Biochemist: This site on the invasion associated locus B (IalB) protein of Hyphomicrobium mixes exposed aromatic rings with acidic and basic side chains. How does a 79-residue minibinder cover the greasy parts without stranding the charges away from water?

The target sequence is: MRTIIASAILAFALAGTAAAQSVDLVEKQGAWSIYADTATPKGVCFIAAQPQAVEPLGANRGPIFFYITAWPKEGVKAEPSIKVGYPVKPDAEMSVTVGTDTFKLFVKGERGFVSDPNEELKLIESLKKGSNAFVKATSARGTATTDTYSLSGLSTALDKLAATCSG

The starting binder is: SEEERKKIIAEEILSEIEKGVEVPDLPEEDKEFLRRLIEKIKAGGTPLEDVIELRALYKAMLMDHLEQIFEKNSGFENQ

The two are predicted to dock like this:
């Protein structure tokens, strides 16, 4: 089932009329920025960080982010996802390491997600306790990358995410 | 059995996606696309591997949409 599904998503950039919805920066906590749609009941919120270091240097990459998103309308409180800024090799492993814990990610395009809800919760708990997270992925060209994220401010940012998105 | 556990997990994940598609602020055509894909997966017997891939696609579509809103509202204007 490898139909080109993403093309339908891009066909209608006419969403300019939907620009009424907004997601604004609420606060920064260390390396983590908190964004919320506070104008909409049960609106989406997230925290995001960019890596403090990337390897190799000088690689041609798009935007690189570590997100933790709350979707209150879905009842989701803290969903981690990662964007690496390049198409990930489809059969390559992608991972997050925090201290001695390594979490395998399921790849979709330029993004990684945790498939198992229990592992997702364990990742969140590890992030709250750690100092750094290391994201490893391999590009479609075969280039392996390691992105280092500071976890400074993450626990406070998660608390703010929960408070802001509780409705 | 392993097959029975996979089926239960697959149906639980698909049910959560189905419920979620009706809630988020995705464009209606994206929701309709997802609904059709859900029906196709059900017609194929709801294999766990197809449902896992659908979940990843669904979450990627949500994040792509969120990033478009974020880019517009964070002061990045058309040049």
């Amino acid at each position: 089932m490898r139909t080109i599904i993403a093309s339908a998503i891009l066909a209608f950039a006419l969403a300019g009329t939907a620009a009424a919805q907004s997601v604004d920066l609420v606060e920064k906590q260390g390396a983590w920025s908190i964004y919320a749609d506070t104008a909409t009941p049960k609106g989406v919120c997230f925290i995001a960080a960019q890596p403090q270091a990337v390897e190799p240097l000088g690689a041609n990459r798009g935007p690189i982010f570590f997100y933790i998103t709350a979707w209150p309308k879905e009842g989701v409180k803290a969903e981690p996802s990662i964007k690496v800024g390049y198409p990930v090799k489809p059969d390559a492993e992608m991972s997050v390491t925090v201290g001695t814990d390594t979490f395998k990610l399921f790849v979709k395009g330029e993004r990684g997600f945790v498939s198992d809800p229990n592992e997702e919760l364990k990742l969140i708990e590890s992030l709250k306790k750690g100092s750094n997270a290391f994201v490893k992925a391999t590009s479609a060209r075969g280039t392996a990358t390691t992105d280092t994220y500071s976890l400074s401010g993450l626990s406070t940012a998660l608390d703010k995410l929960a408070a802001t998105c509780s409705g | 059995s392993e097959e029975e556990r996979k089926k239960i997990i697959a149906e639980e994940i698909l049910s959560e996606i189905e419920k979620g598609v009706e809630v988020p602020d995705l464009p209606e055509e994206d929701k309709e696309f997802l609904r059709r894909l859900i029906e196709k997966i059900k017609a194929g017997g709801t294999p766990l591997e197809d449902v896992i891939e659908l979940r990843a696609l669904y979450k990627a579509m949500l994040m792509d949409h969120l990033e478009q809103i974020f880019e517009k509202n964070s002061g990045f204007e058309n040049q």

Structural biologist: Mostly by laying its third helix across the target's strands and neighboring loops. Every structure and outcome here is computed, and none has been checked by experiment.

Biochemist: Take binder proline 24 to alanine. This loop proline only grazes target Glu74.

Structural biologist: Predicted affinity is higher, so this variant becomes the current lead. Ala24 has no lasting target contact, although binder Met63 now rests against target Trp71. The loop may settle more easily without proline's ring, but the contacts offer no clear explanation.

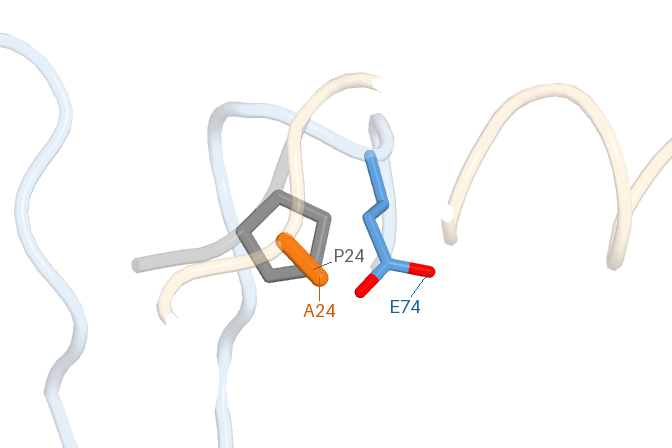
Binder proline 24 to alanine near target Glu74, with the old side chain gray, the new one orange and the target blue. Dashes in these pictures mark polar contacts in a single prediction; only those that persist from model to model count as bonds in the text.

Biochemist: What about arginine 55 to isoleucine, in the third helix? The arginine hydrogen-bonds to the backbone of target Val114 and Ser115 and forms a salt bridge with Glu120.

Structural biologist: That is expected to hurt, and the arginine stays. Ile55 makes no persistent contact, presumably because a short hydrocarbon can neither reach those partners nor donate hydrogen bonds.

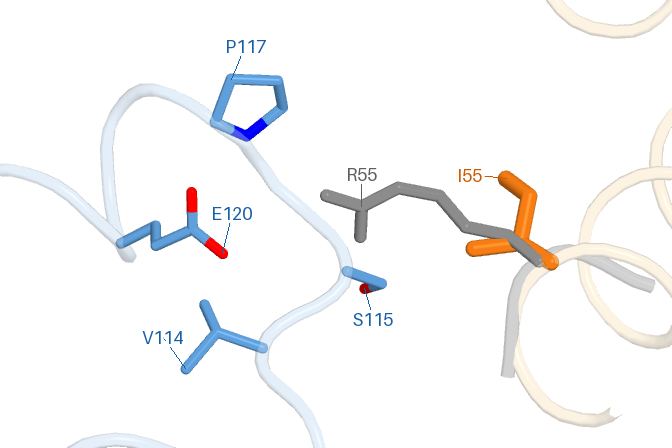
Binder arginine 55 to isoleucine, with target Val114, Ser115, Pro117 and Glu120.

Biochemist: In the first helix, binder Val23 leans on target Lys73. How does valine 23 to glutamate fare?

Structural biologist: It is predicted to bind worse and is dropped. Glu23 only brushes the lysine, forming no salt bridge, and binder Leu66 loses target Trp71. An opposite charge nearby apparently does not repay the lost packing.

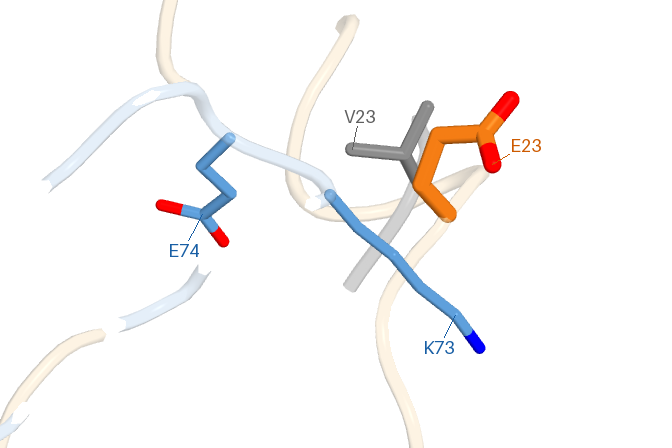
Binder valine 23 to glutamate, with target Lys73 and Glu74.

Biochemist: And glutamate 67 to tryptophan? This third-helix glutamate hydrogen-bonds to target Tyr67 and pairs with target Lys83 and Arg111.

Structural biologist: The predicted loss is large, so the current lead stands. The tryptophan lies against target Pro63, Phe65 and Tyr67, but the hydrogen bond and salt bridges are gone. The added nonpolar contact seems a poor trade for an acid matched to a basic patch.

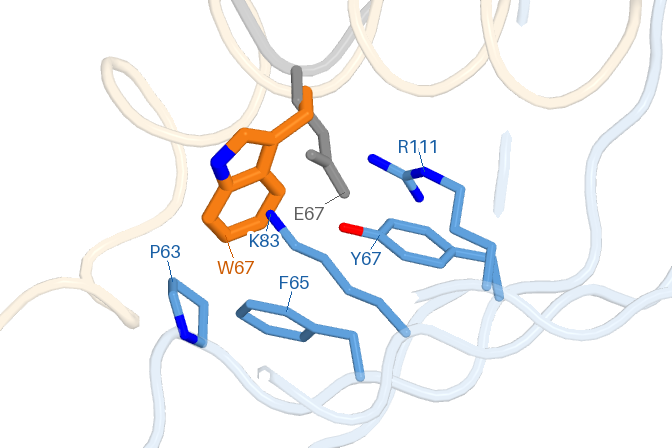
Binder glutamate 67 to tryptophan, with target Pro63, Phe65, Tyr67, Lys83 and Arg111.

Biochemist: On the same helix, Lys59 lies against target Phe113 and forms a salt bridge with target Glu79. What does lysine 59 to phenylalanine do?

Structural biologist: The calculation disfavors it, and the lysine remains. The ring touches target Trp71, Val76, Glu79 and Phe113, but the salt bridge disappears and binder Tyr58 lets go of target Glu74. This acidic neighborhood probably prefers a positive charge.

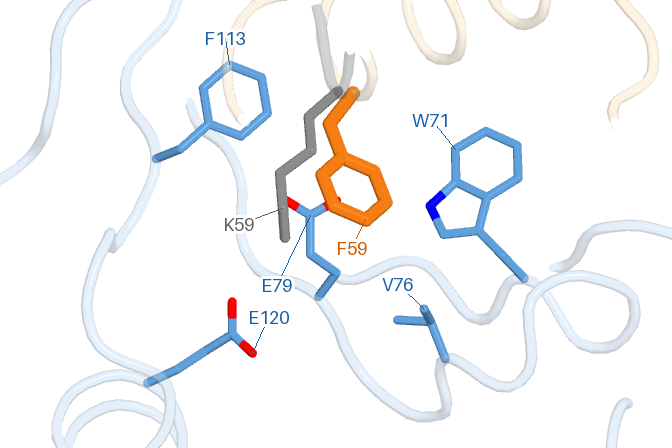
Binder lysine 59 to phenylalanine, with target Trp71, Val76, Glu79, Phe113 and Glu120.

Biochemist: Consider leucine 57 to proline, where the leucine rests on target Lys108.

Structural biologist: Predicted affinity is much lower, and the variant is set aside. Pro57 still touches Lys108, but binder Glu53 loses its salt bridge to that lysine, and binder Ala56 and Tyr58 lose packing. Proline lacks a backbone amide hydrogen, so it likely distorts the third helix.

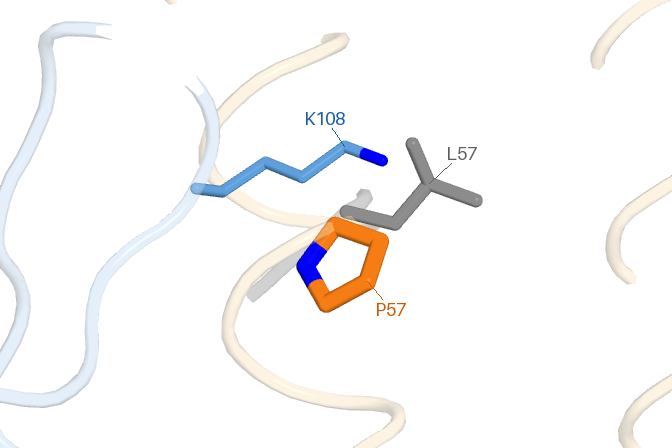
Binder leucine 57 to proline, with target Lys108.

Biochemist: Further along that helix, Leu62 sits against target Trp71. What happens with leucine 62 to lysine?

Structural biologist: It brings a predicted gain and joins Ala24 in the current lead. Lys62 keeps the Trp71 contact and adds a salt bridge to target Glu74, although binder Lys59 loses its bridge to target Glu79. Lysine plausibly does two jobs, covering the ring with its methylenes while its amino group meets the acid.

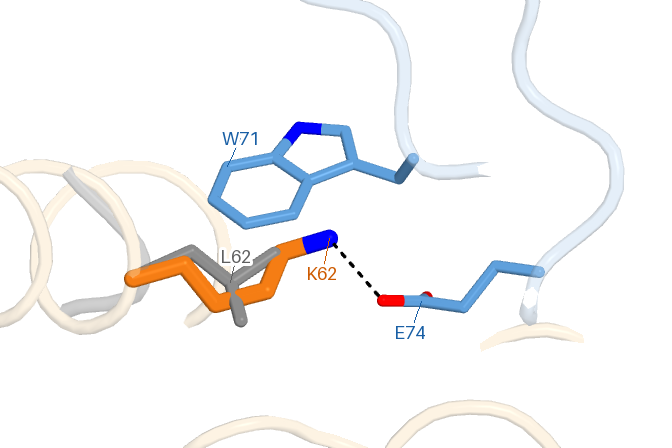
Binder leucine 62 to lysine, with target Trp71 and Glu74.

Biochemist: From there, with target Trp71 and Glu74 both engaged, what about lysine 62 to isoleucine?

Structural biologist: That variant is predicted to bind far worse, so Lys62 is kept. Isoleucine still touches Trp71 but cannot pair with Glu74, and binder Leu66 slips off Trp71. Binder Lys59 regains its bridge to target Glu79, evidently without compensating. Both the missing charge and the branching near the backbone may contribute.

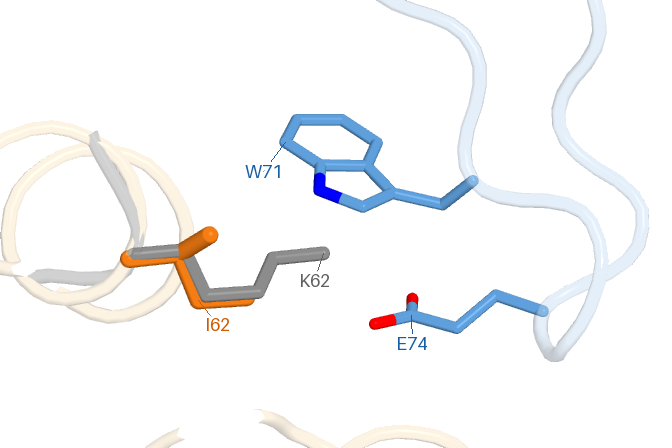
Binder lysine 62 to isoleucine, with target Trp71 and Glu74.

Biochemist: In the current lead, Leu57 only skims target Lys108. How about leucine 57 to tyrosine?

Structural biologist: Predicted affinity is essentially unchanged, and leucine stays. Tyrosine settles against Lys108 while binder Glu53 loses its salt bridge there, so the effects may cancel. Together with the proline variant, this suggests that helix geometry matters more here than side-chain size.

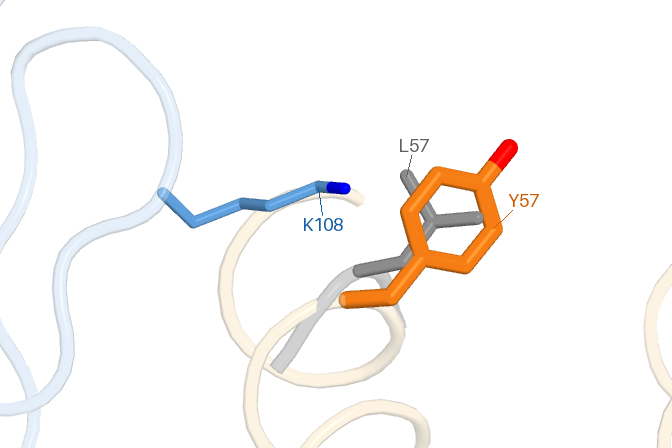
Binder leucine 57 to tyrosine, with target Lys108.

Biochemist: Binder Lys59 now touches target Glu79 and Phe113 and pairs with Glu120. What follows from lysine 59 to aspartate?

Structural biologist: A predicted loss, so it is not adopted. Asp59 retains Phe113 but gives up the salt bridge and puts a negative charge near Glu79. Repulsion is likely, and both replacements here point to a preference for a cation.

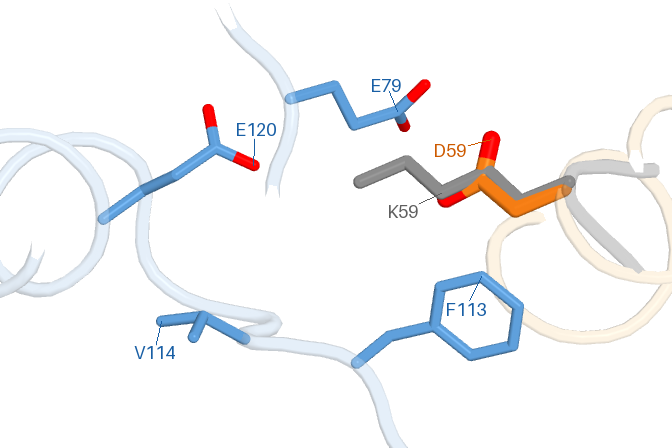
Binder lysine 59 to aspartate, with target Glu79, Phe113, Val114 and Glu120.

Biochemist: What of aspartate 25 to proline? That binder loop residue has no consistent partner on the target.

Structural biologist: The calculation is about indifferent, leaving the current lead as it is. Pro25 reaches target Trp71, but perhaps too peripherally to matter.

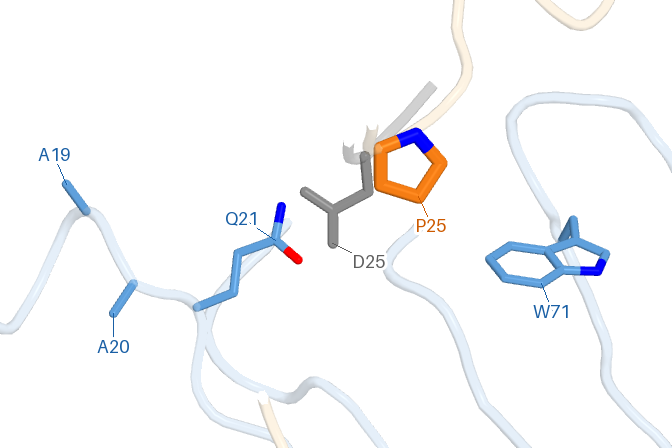
Binder aspartate 25 to proline, with target Ala19, Ala20, Gln21 and Trp71.

Biochemist: And lysine 62 to tryptophan, replacing the side chain that spans target Trp71 and Glu74?

Structural biologist: It is strongly disfavored by the calculation, and lysine is retained. Trp62 contacts Trp71, but the Glu74 bridge vanishes and the binder shifts on the target, rearranging the polar contacts of its Arg55 and Lys59. As with leucine and isoleucine, nonpolar contact alone appears to offer less, and the bulk may force the shift.

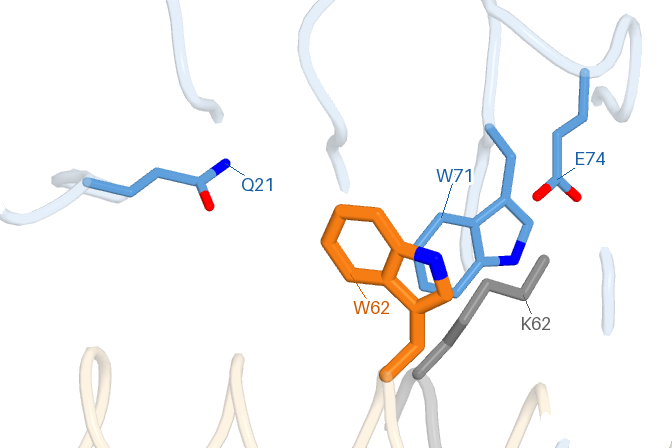
Binder lysine 62 to tryptophan, with target Gln21, Trp71 and Glu74.

Biochemist: Early in the third helix, Ile52 touches target Phe106. How does isoleucine 52 to phenylalanine compare?

Structural biologist: It is expected to help and is carried into the current lead. Phe52 keeps Phe106, extends to target Ser115 and Asp116, and makes a backbone hydrogen bond to Ser115. Binder Ile13 and Arg55 also meet target Pro117, and binder Glu49 meets Phe106. The broader ring seems to seat this end more snugly.

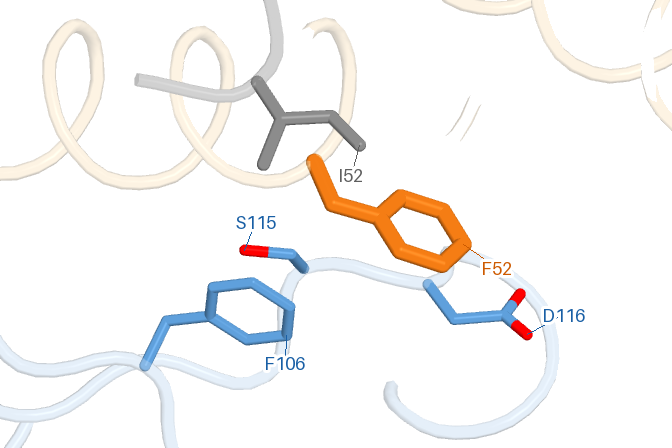
Binder isoleucine 52 to phenylalanine, with target Phe106, Ser115 and Asp116.

Biochemist: Mid-helix, binder Ala60 faces target Lys108 and Phe113, touching both. What about alanine 60 to isoleucine?

Structural biologist: Predicted affinity falls sharply, so alanine stays. Ile60 touches the same residues, but binder Glu49 and Phe52 lose target Phe106, and Phe52 loses its hydrogen bond to target Ser115. The larger side chain probably props the helix away from the surface.

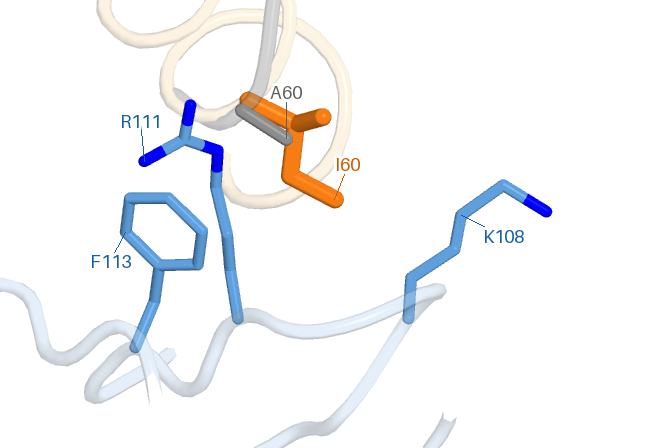
Binder alanine 60 to isoleucine, with target Lys108, Arg111 and Phe113.

Biochemist: In the binder's tail loop, Glu77 makes only glancing contact with target Phe65 and Tyr67. What does glutamate 77 to phenylalanine give?

Structural biologist: No appreciable predicted change, and it is not kept. Phe77 lies against target Pro63 and Phe65, while binder Lys62 and Asn73 lose packing against target Glu74 and Ser22, respectively. Those changes may offset each other.

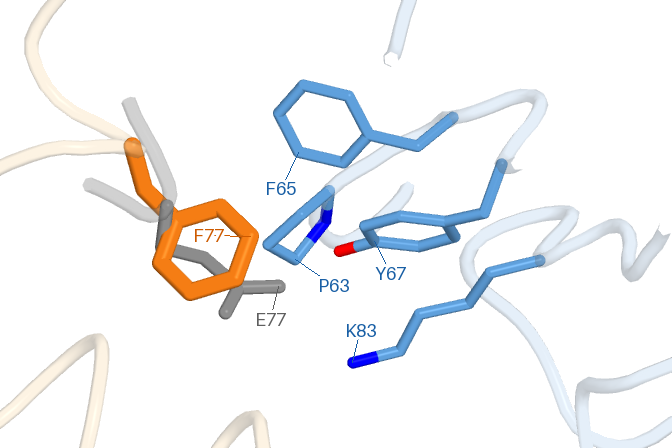
Binder glutamate 77 to phenylalanine, with target Pro63, Phe65, Tyr67 and Lys83.

Biochemist: Which design comes out best overall?

Structural biologist: The one combining proline 24 to alanine, leucine 62 to lysine and isoleucine 52 to phenylalanine. It is predicted to bind far better than the start, and its interface is modelled with confidence.

Its sequence is: SEEERKKIIAEEILSEIEKGVEVADLPEEDKEFLRRLIEKIKAGGTPLEDVFELRALYKAMKMDHLEQIFEKNSGFENQ

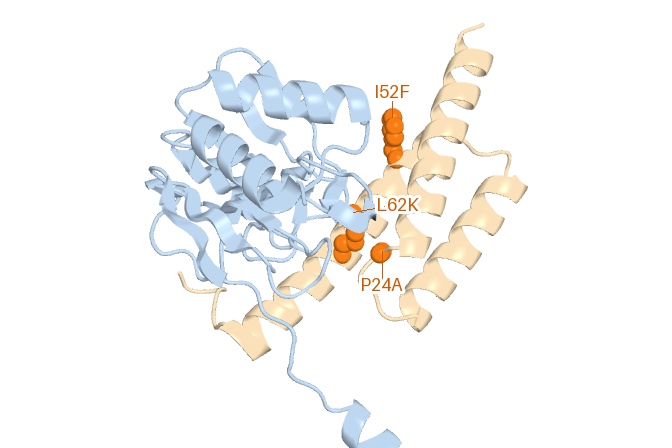
The whole final complex, with the target pale blue, the binder pale orange and side chains that differ from the start as orange spheres.

Biochemist: So what does this target want from a binder?

Structural biologist: The predictions favor an unbroken third helix whose charges complement the surface. Binder Arg55, Lys59 and Lys62 face the target's acidic Glu74, Glu79 and Glu120, with the lysines also covering aromatic rings. Binder Glu67 answers target Lys83 and Arg111.

For shape, they favor an aromatic ring at binder position 52, a small residue at 60, valine over glutamate at 23 and alanine over proline at 24. Binder Met63, Leu66, Phe70 and Phe76 cover further nonpolar surface in the model, though no variant tests them.

They disfavor proline at binder position 57, bulk at 60, an acid at 59, and trading the salt bridges at 55, 59, 62 or 67 for hydrophobic side chains, even ones that touch more of the target.